# Mutations at the interface of a minibinder and a SigE family sigma factor

The target is a SigE family RNA polymerase sigma factor from Actinomycetes.

Target sequence: MDERDEEFTAFVAARSGALLRYAYLLTGDHASAEDLLQNTLVKVYLSWHKIADRGSVDAYTRTALTRTNISMWRKVGRRELTTETTPDRPYEDRHDIDERDGMWTLLHTLGARQRTALVLRFYEDLPEAEIAAVMGCSAGTVKSQISRGLANLRKAMPAQPQLERGRDVA

Starting binder sequence: SAEEYLKRLDEYGDTGDEELKALVKAYIKFYAPRFDEYMRKSEEGTLTEDEGFAFASLYFLFRFLESIVRIAAQQ

Predicted complex (target, then binder):
Amino acid sequence: MDERDEEFTAFVAARSGALLRYAYLLTGDHASAEDLLQNTLVKVYLSWHKIADRGSVDAYTRTALTRTNISMWRKVGRRELTTETTPDRPYEDRHDIDERDGMWTLLHTLGARQRTALVLRFYEDLPEAEIAAVMGCSAGTVKSQISRGLANLRKAMPAQPQLERGRDVA
Amino acid sequence: SAEEYLKRLDEYGDTGDEELKALVKAYIKFYAPRFDEYMRKSEEGTLTEDEGFAFASLYFLFRFLESIVRIAAQQ
Repeated sequence: MDERDEEFTAFVAARSGALLRYAYLLTGDHASAEDLLQNTLVKVYLSWHKIADRGSVDAYTRTALTRTNISMWRKVGRRELTTETTPDRPYEDRHDIDERDGMWTLLHTLGARQRTALVLRFYEDLPEAEIAAVMGCSAGTVKSQISRGLANLRKAMPAQPQLERGRDVA
Repeated sequence: SAEEYLKRLDEYGDTGDEELKALVKAYIKFYAPRFDEYMRKSEEGTLTEDEGFAFASLYFLFRFLESIVRIAAQQ
């Protein structure tokens, strides 16, 4: 009955699908994405009054997903989740999502720190100083993670099996 | 839309690595029909769960690819 609870519930109903997909991009598997989203939505609920005043709750929640994911690795210190992480499967439809696997393979060439730095830099458009604050490292480390991540993805791109021989249509 | 990405890539000017720019354009052109369909379904709320995962990955890829060309053009 609380007006805040009604607003939050409406937000979740409208946006949880898209937010789960963002969490999947960060974590690489469905169960981890669900756990990440659930943990993050508790934090968004508790901060709802601040968020609702500032505009885009969706953008805030994506940042919170990223920070919560980083915090989980940092607290336990275990954090190169390996490139062996595989996408989870809905049981019925794996066949028609080859491009999902192909793109995840490109992102999977990155360690979790490199991938996170690239998402913050290129998806969220944060400057390097803000990325450093979010990731809890120096700006020099951020610059190194971005540079190494770019180099790794650039090397992987020519091997992408969906691309033909550099056909270009200007 | 995918066409907006292609337009911005042409506007960034000389990157010093025109093979990279051409490769990025090829990726975007290959996925463009699917990206635009997913964007429309996202706006309509009709994405299936699997389409949503594919769209998130493709959306990130397009933003990433544009950004590496933009940064290359800045040196």

All structures and binding changes here are computed predictions rather than measurements.

## Where binder helices 2 and 3 meet the target

The first design changes the binder by Y27N/G52Q, with no net effect on predicted binding. In helix 2, Y27 lies against target M157 and L163. The smaller, polar asparagine instead touches target M103 and hydrogen bonds to the backbone of target P158. Position 52, in helix 3, only grazes target R21 as either glycine or glutamine. The pose shifts, and binder R34 and S57 lose their packing against target E99 and M103, respectively, so gains and losses may cancel. The starting sequence remains the working design, the one on which each new mutation is made and judged.

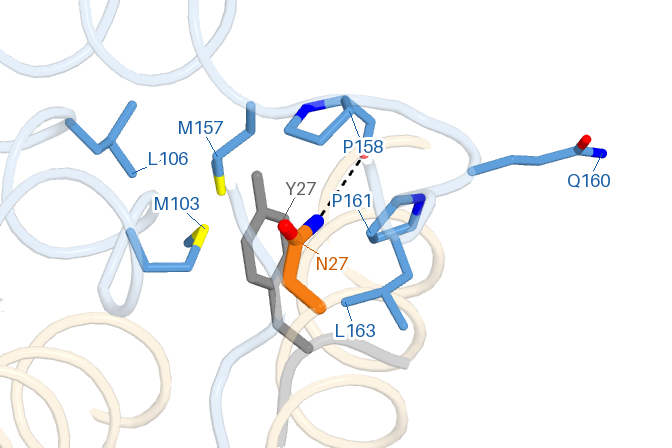
Y27N near target M103, M157, P158 and L163, with the old side chain in gray, the new one in orange and target residues in blue. Throughout, dashed lines are the polar contacts of just the one model drawn; the text counts only contacts that most of the models share.

Owing to K29I/G52Y, the modelled complex weakens, and neither mutation is kept. Binder K29, in helix 2, only brushes target V169, and G52 is similarly marginal beside target R21. The variant cannot be placed reliably, so there are no new contacts to inspect. A bulky aromatic ring may be harder to accommodate at position 52 than a flexible glutamine, but its effect cannot be separated from that of the isoleucine.

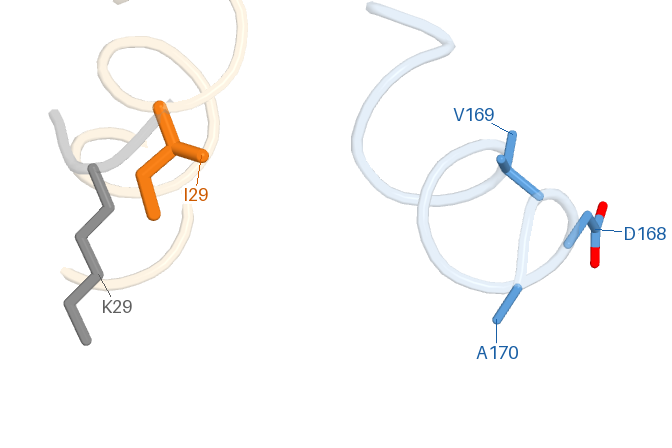
K29I with target D168, V169 and A170.

Per the prediction, R63K appears neutral. In helix 3, R63 rests against target Y123 and hydrogen bonds to the backbone of target F122 and Y123. Lysine keeps the contact with the ring but gives up those hydrogen bonds. That suggests a long, positively charged side chain is enough in this setting. The working design retains arginine.

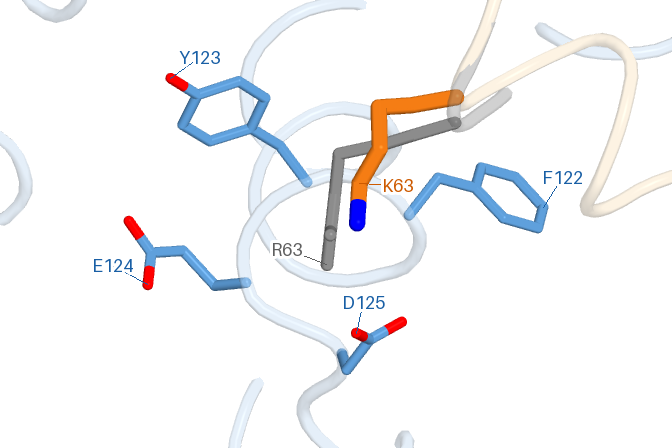
R63K beside target F122, Y123, E124 and D125.

The next design carries Y31I, and what follows is impaired predicted binding. Y31, in helix 2, makes only glancing contact with target M103, and the isoleucine variant has no dependable binding arrangement. Isoleucine is shorter and branches close to the backbone, but so light a contact does not explain the loss. Y31 stays.

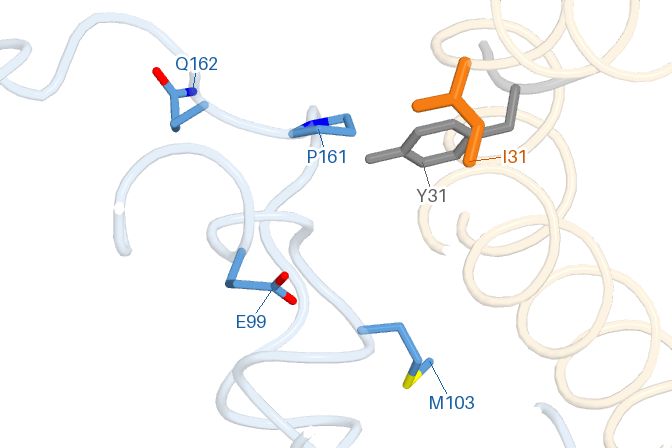
Y31I with target E99, M103, P161 and Q162.

With F60Q, the complex is predicted to weaken. F60 projects from helix 3 into a hydrophobic patch formed by target L25, L107, L118, V119 and Y123. The variant's placement is uncertain, but a likely problem is that glutamine's amide would have to shed water in surroundings that offer few replacement hydrogen bonds. The mutation is dropped.

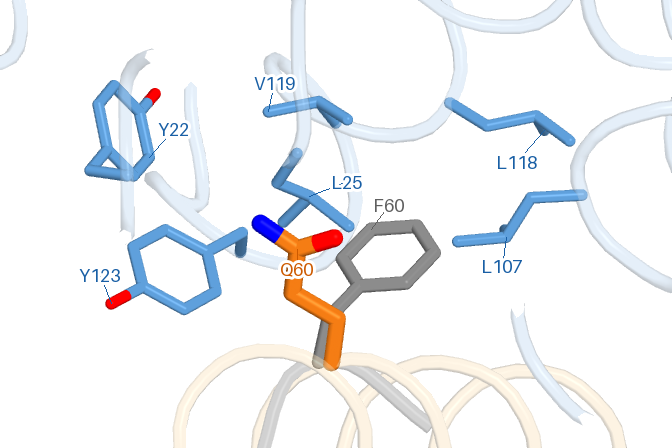
F60Q laid onto the earlier design's pose, among target L25, L107, L118, V119 and Y123.

In the model, K29A appears to leave binding about the same. Shortening the lysine removes its faint contact with target V169. Elsewhere, binder R34 no longer lies against target E99, nor binder S57 against target M103. Because alanine is the only mutation here, this is good evidence that the lysine side chain contributes little. The working design is unchanged.

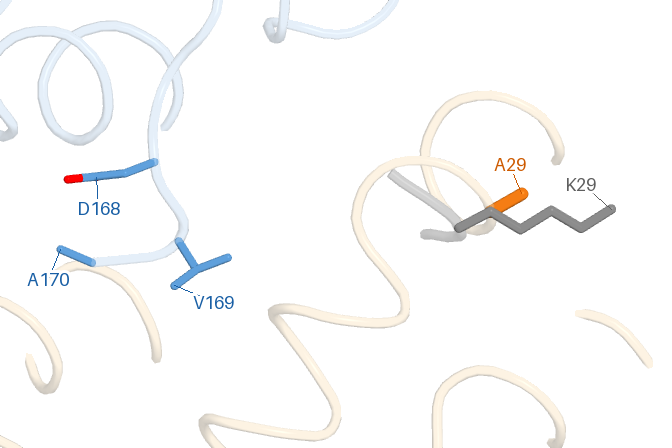
K29A near target D168, V169 and A170.

Changing the binder by A22E/K29Q has no net effect on computed binding. Position 22, in helix 2, has no consistent target partner as alanine or glutamate, and Q29 loses the lysine's light touch on target V169. A hydrogen bond from binder E49 to target H30 also disappears without apparent cost. Both mutated sites seem peripheral, and neither mutation is carried forward.

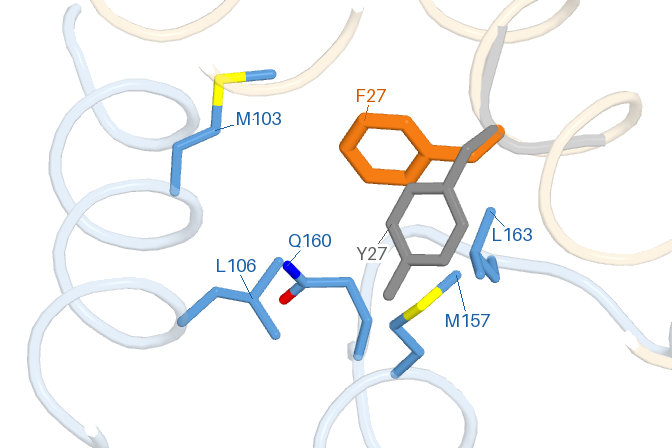
K29Q alongside target D168, V169 and A170.

As a result of R63W, the predicted complex weakens. Arginine reaches the backbone of target F122 and Y123, whereas the tryptophan variant has no trustworthy pose. Losing those hydrogen bonds is unlikely to be the whole reason, since lysine manages without them. The rigid bulk of the indole, the missing positive charge, or both are more plausible causes. R63 is retained.

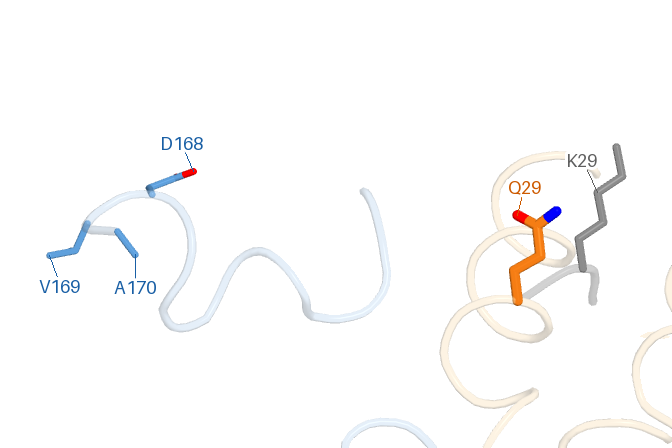
R63W with target L118, V119, F122, Y123 and D125.

According to the prediction, F30L appears to compromise binding. The F30 ring, in helix 2, sits against target Q162, and with leucine the binder's position becomes uncertain. Both side chains are hydrophobic, so the site may depend on the reach or flat face of phenylalanine. The working design keeps F30.

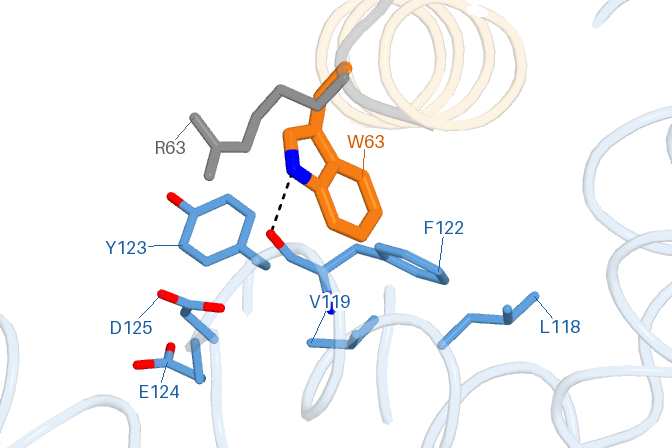
R63W with target F122, Y123, E124 and D125.



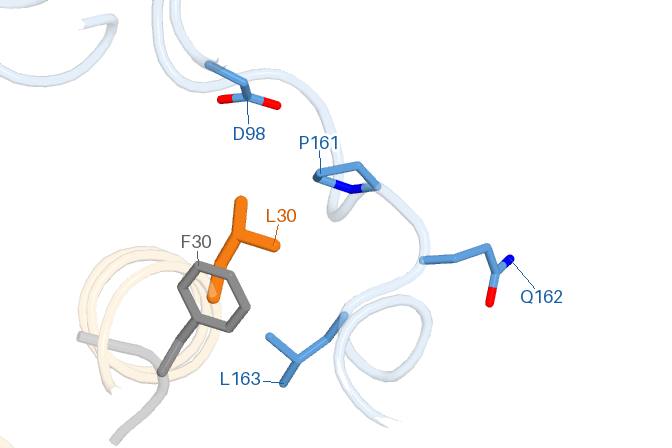
F30L beside target P161, Q162 and L163.

The binder next takes Y27L/D50E, and predicted binding is impaired. Before the change, Y27 contacts target M157 and L163, while D50, in helix 3, forms a salt bridge with target R100. The variant gives no reliable structure for comparison. Leucine lacks the polar group that tyrosine and asparagine both offer, and glutamate holds its charge farther from the backbone. Either could matter, and both are set aside.

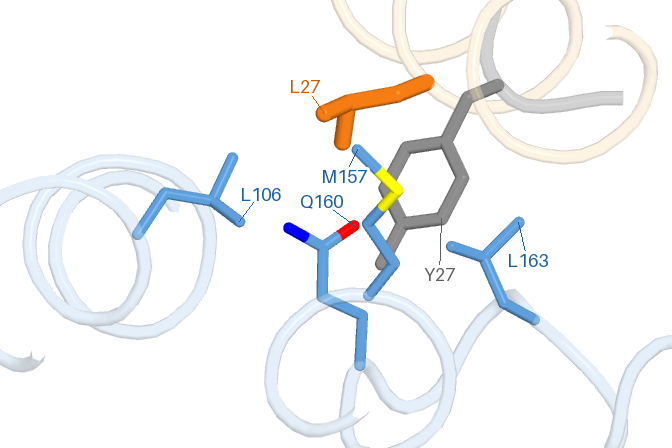
Y27L with target L106, M157, Q160 and L163.

## The end of binder helix 3

Owing to I68M, the modelled complex strengthens. I68 touches target L150, while methionine reaches target R154, a turn farther along the same helix. New contacts also form between binder A56 and target Y123, and between binder F60 and target F122. The longer, unbranched side chain may let helix 3 settle more comfortably along the target. I68M becomes part of the working design.

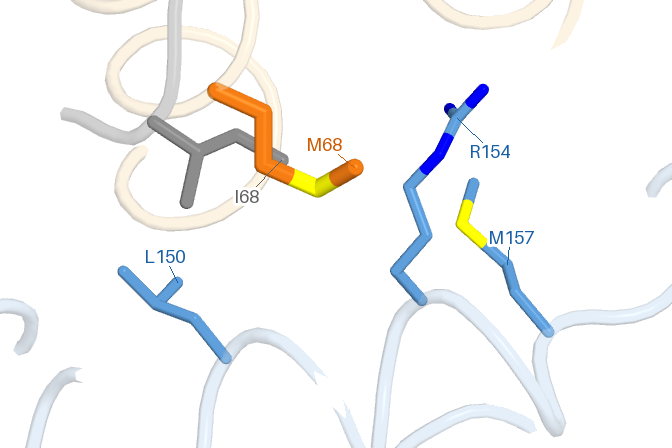
I68M near target L150, R154 and M157.

## Around target E99 and M103

Per the model, L58Y appears to compromise binding. In the working design, L58 on helix 3 lies against target E99, whereas tyrosine meets target M103. Binder Y31 gains contacts with target M103 and P161, and binder F60 with target L25. However, the salt bridge from binder R34 to target E99 breaks, and the A56 and F60 contacts that came with I68M vanish. The larger ring seems to disturb more than it adds, so L58 stays.

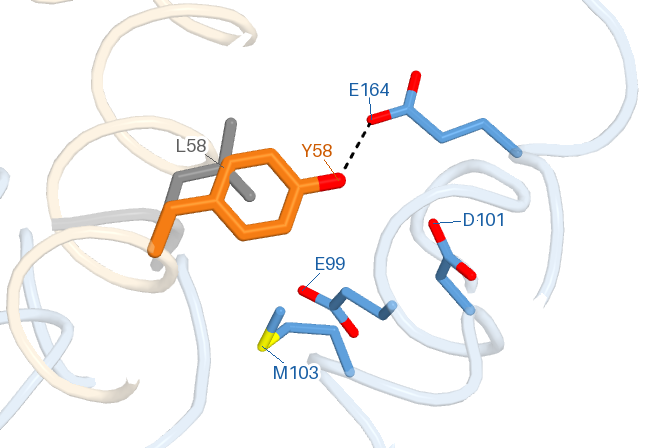
L58Y with target E99, D101 and M103.

The binder is changed by Y38F, and weaker predicted binding follows. Y38, in helix 2, hydrogen bonds to target E99 in the starting design, though it only skims that residue in the working design. Phenylalanine makes no lasting target contact, and the salt bridge from binder R34 to target E99 is again lost. The hydroxyl may help organize this polar edge of the interface. Y38 is kept.

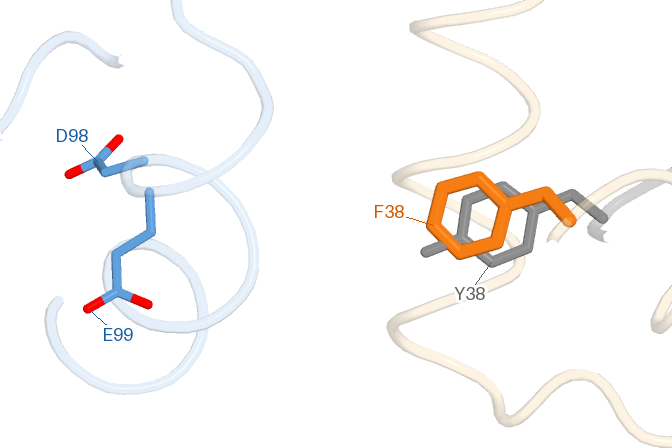
Y38F beside target D98 and E99.

## The hydrophobic face and its rim

With F53V, the complex is predicted to weaken greatly. F53, in helix 3, nestles among target L20, R21, Y24 and H30, and the valine variant cannot be positioned with confidence. Valine is probably too short to span that surface, and its branched side chain is also less favorable in a helix. The working design holds on to F53.

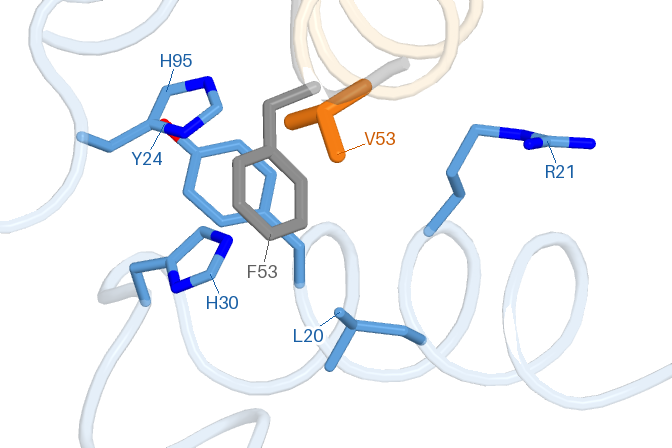
F53V among target L20, R21, Y24 and H30.

In the prediction, F60A/S67A appears to boost binding by a large margin. In the working design, F60 contacts target L107, L118, V119, F122 and Y123, while the alanine replacing it touches target L25 and Y123. Binder F64 picks up target L107 and L118 and leaves target L150. Binder L58 gains target M103, and binder A56 loses target R21 and Y123. Position 67, also in helix 3, lies against target F122 before and after.

One reading is that removing the ring at position 60 lets F64 use the hydrophobic patch, without introducing a polar group as glutamine does. Alanine at 67 may also suit both the helix and the neighboring target ring better than serine. Neither mutation is tested alone, so the credit belongs to the pair, and both enter the working design.

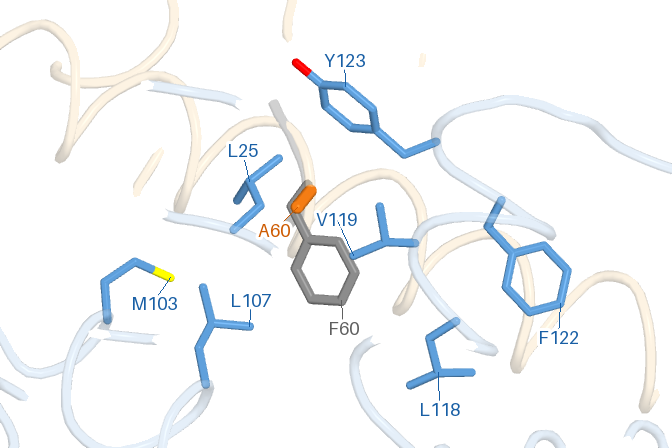
F60A with target L25, L107, L118, V119, F122 and Y123.

The binder is changed by F30H/R63M, and predicted binding falls sharply. F30 now lies against target P161 and Q162, and histidine keeps only the proline contact. R63 touches target F122, hydrogen bonds to its backbone and forms a salt bridge with target D125. Methionine rests against target F122 and Y123 but makes neither polar interaction. New contacts from binder Y27 to target P158 and binder L61 to target L106 evidently do not compensate. Given F30L and R63W, either site could contribute, and the pair is dropped.

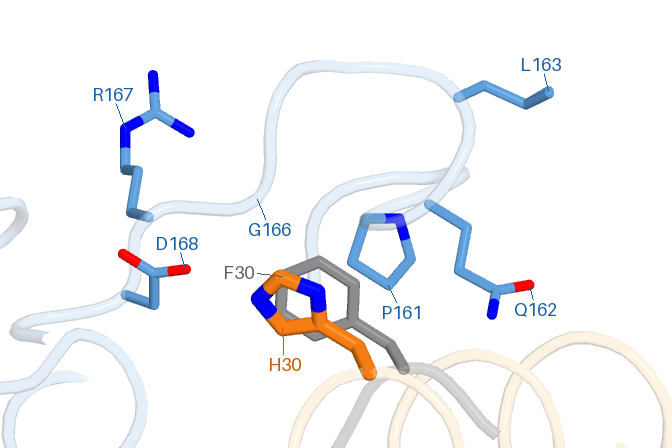
F30H near target P161, Q162 and L163.

## What this target wants from a binder

The best design overall carries F60A/S67A/I68M and is predicted to bind far better than the start, with a confidently modelled interface.

Final binder sequence: SAEEYLKRLDEYGDTGDEELKALVKAYIKFYAPRFDEYMRKSEEGTLTEDEGFAFASLYALFRFLEAMVRIAAQQ

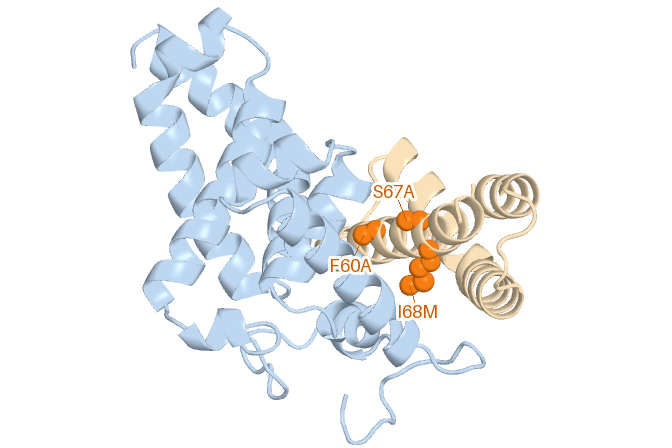
The final complex, with the target in pale blue, the binder in pale orange and the side chains changed by F60A/S67A/I68M as orange spheres.

The predictions favor a helix 3 face that mixes large and small hydrophobic side chains. Binder F53 covers target L20, R21, Y24 and H30, while binder F64 sits among target L107, L118, V119, F122 and L153. Alanines at 60 and 67 are favored as a pair, and so is a flexible methionine at 68, which ends up against target L150, L153 and R154.

On helix 2, the aromatic Y27, F30 and Y31 meet target M103, L106 and the loop from M157 to Q162, although asparagine at 27 is tolerated alongside G52Q. At the rim, the predictions favor tyrosine at binder position 38 and a long, positive side chain at 63, near target D125. Binder positions 22 and 29 appear more forgiving.

The mutations to avoid, by the same predictions, are smaller aliphatic replacements for the rings at 30, 31 and especially 53, glutamine at 60, probably aspartate at 64, and bulky rings at 58 or 63.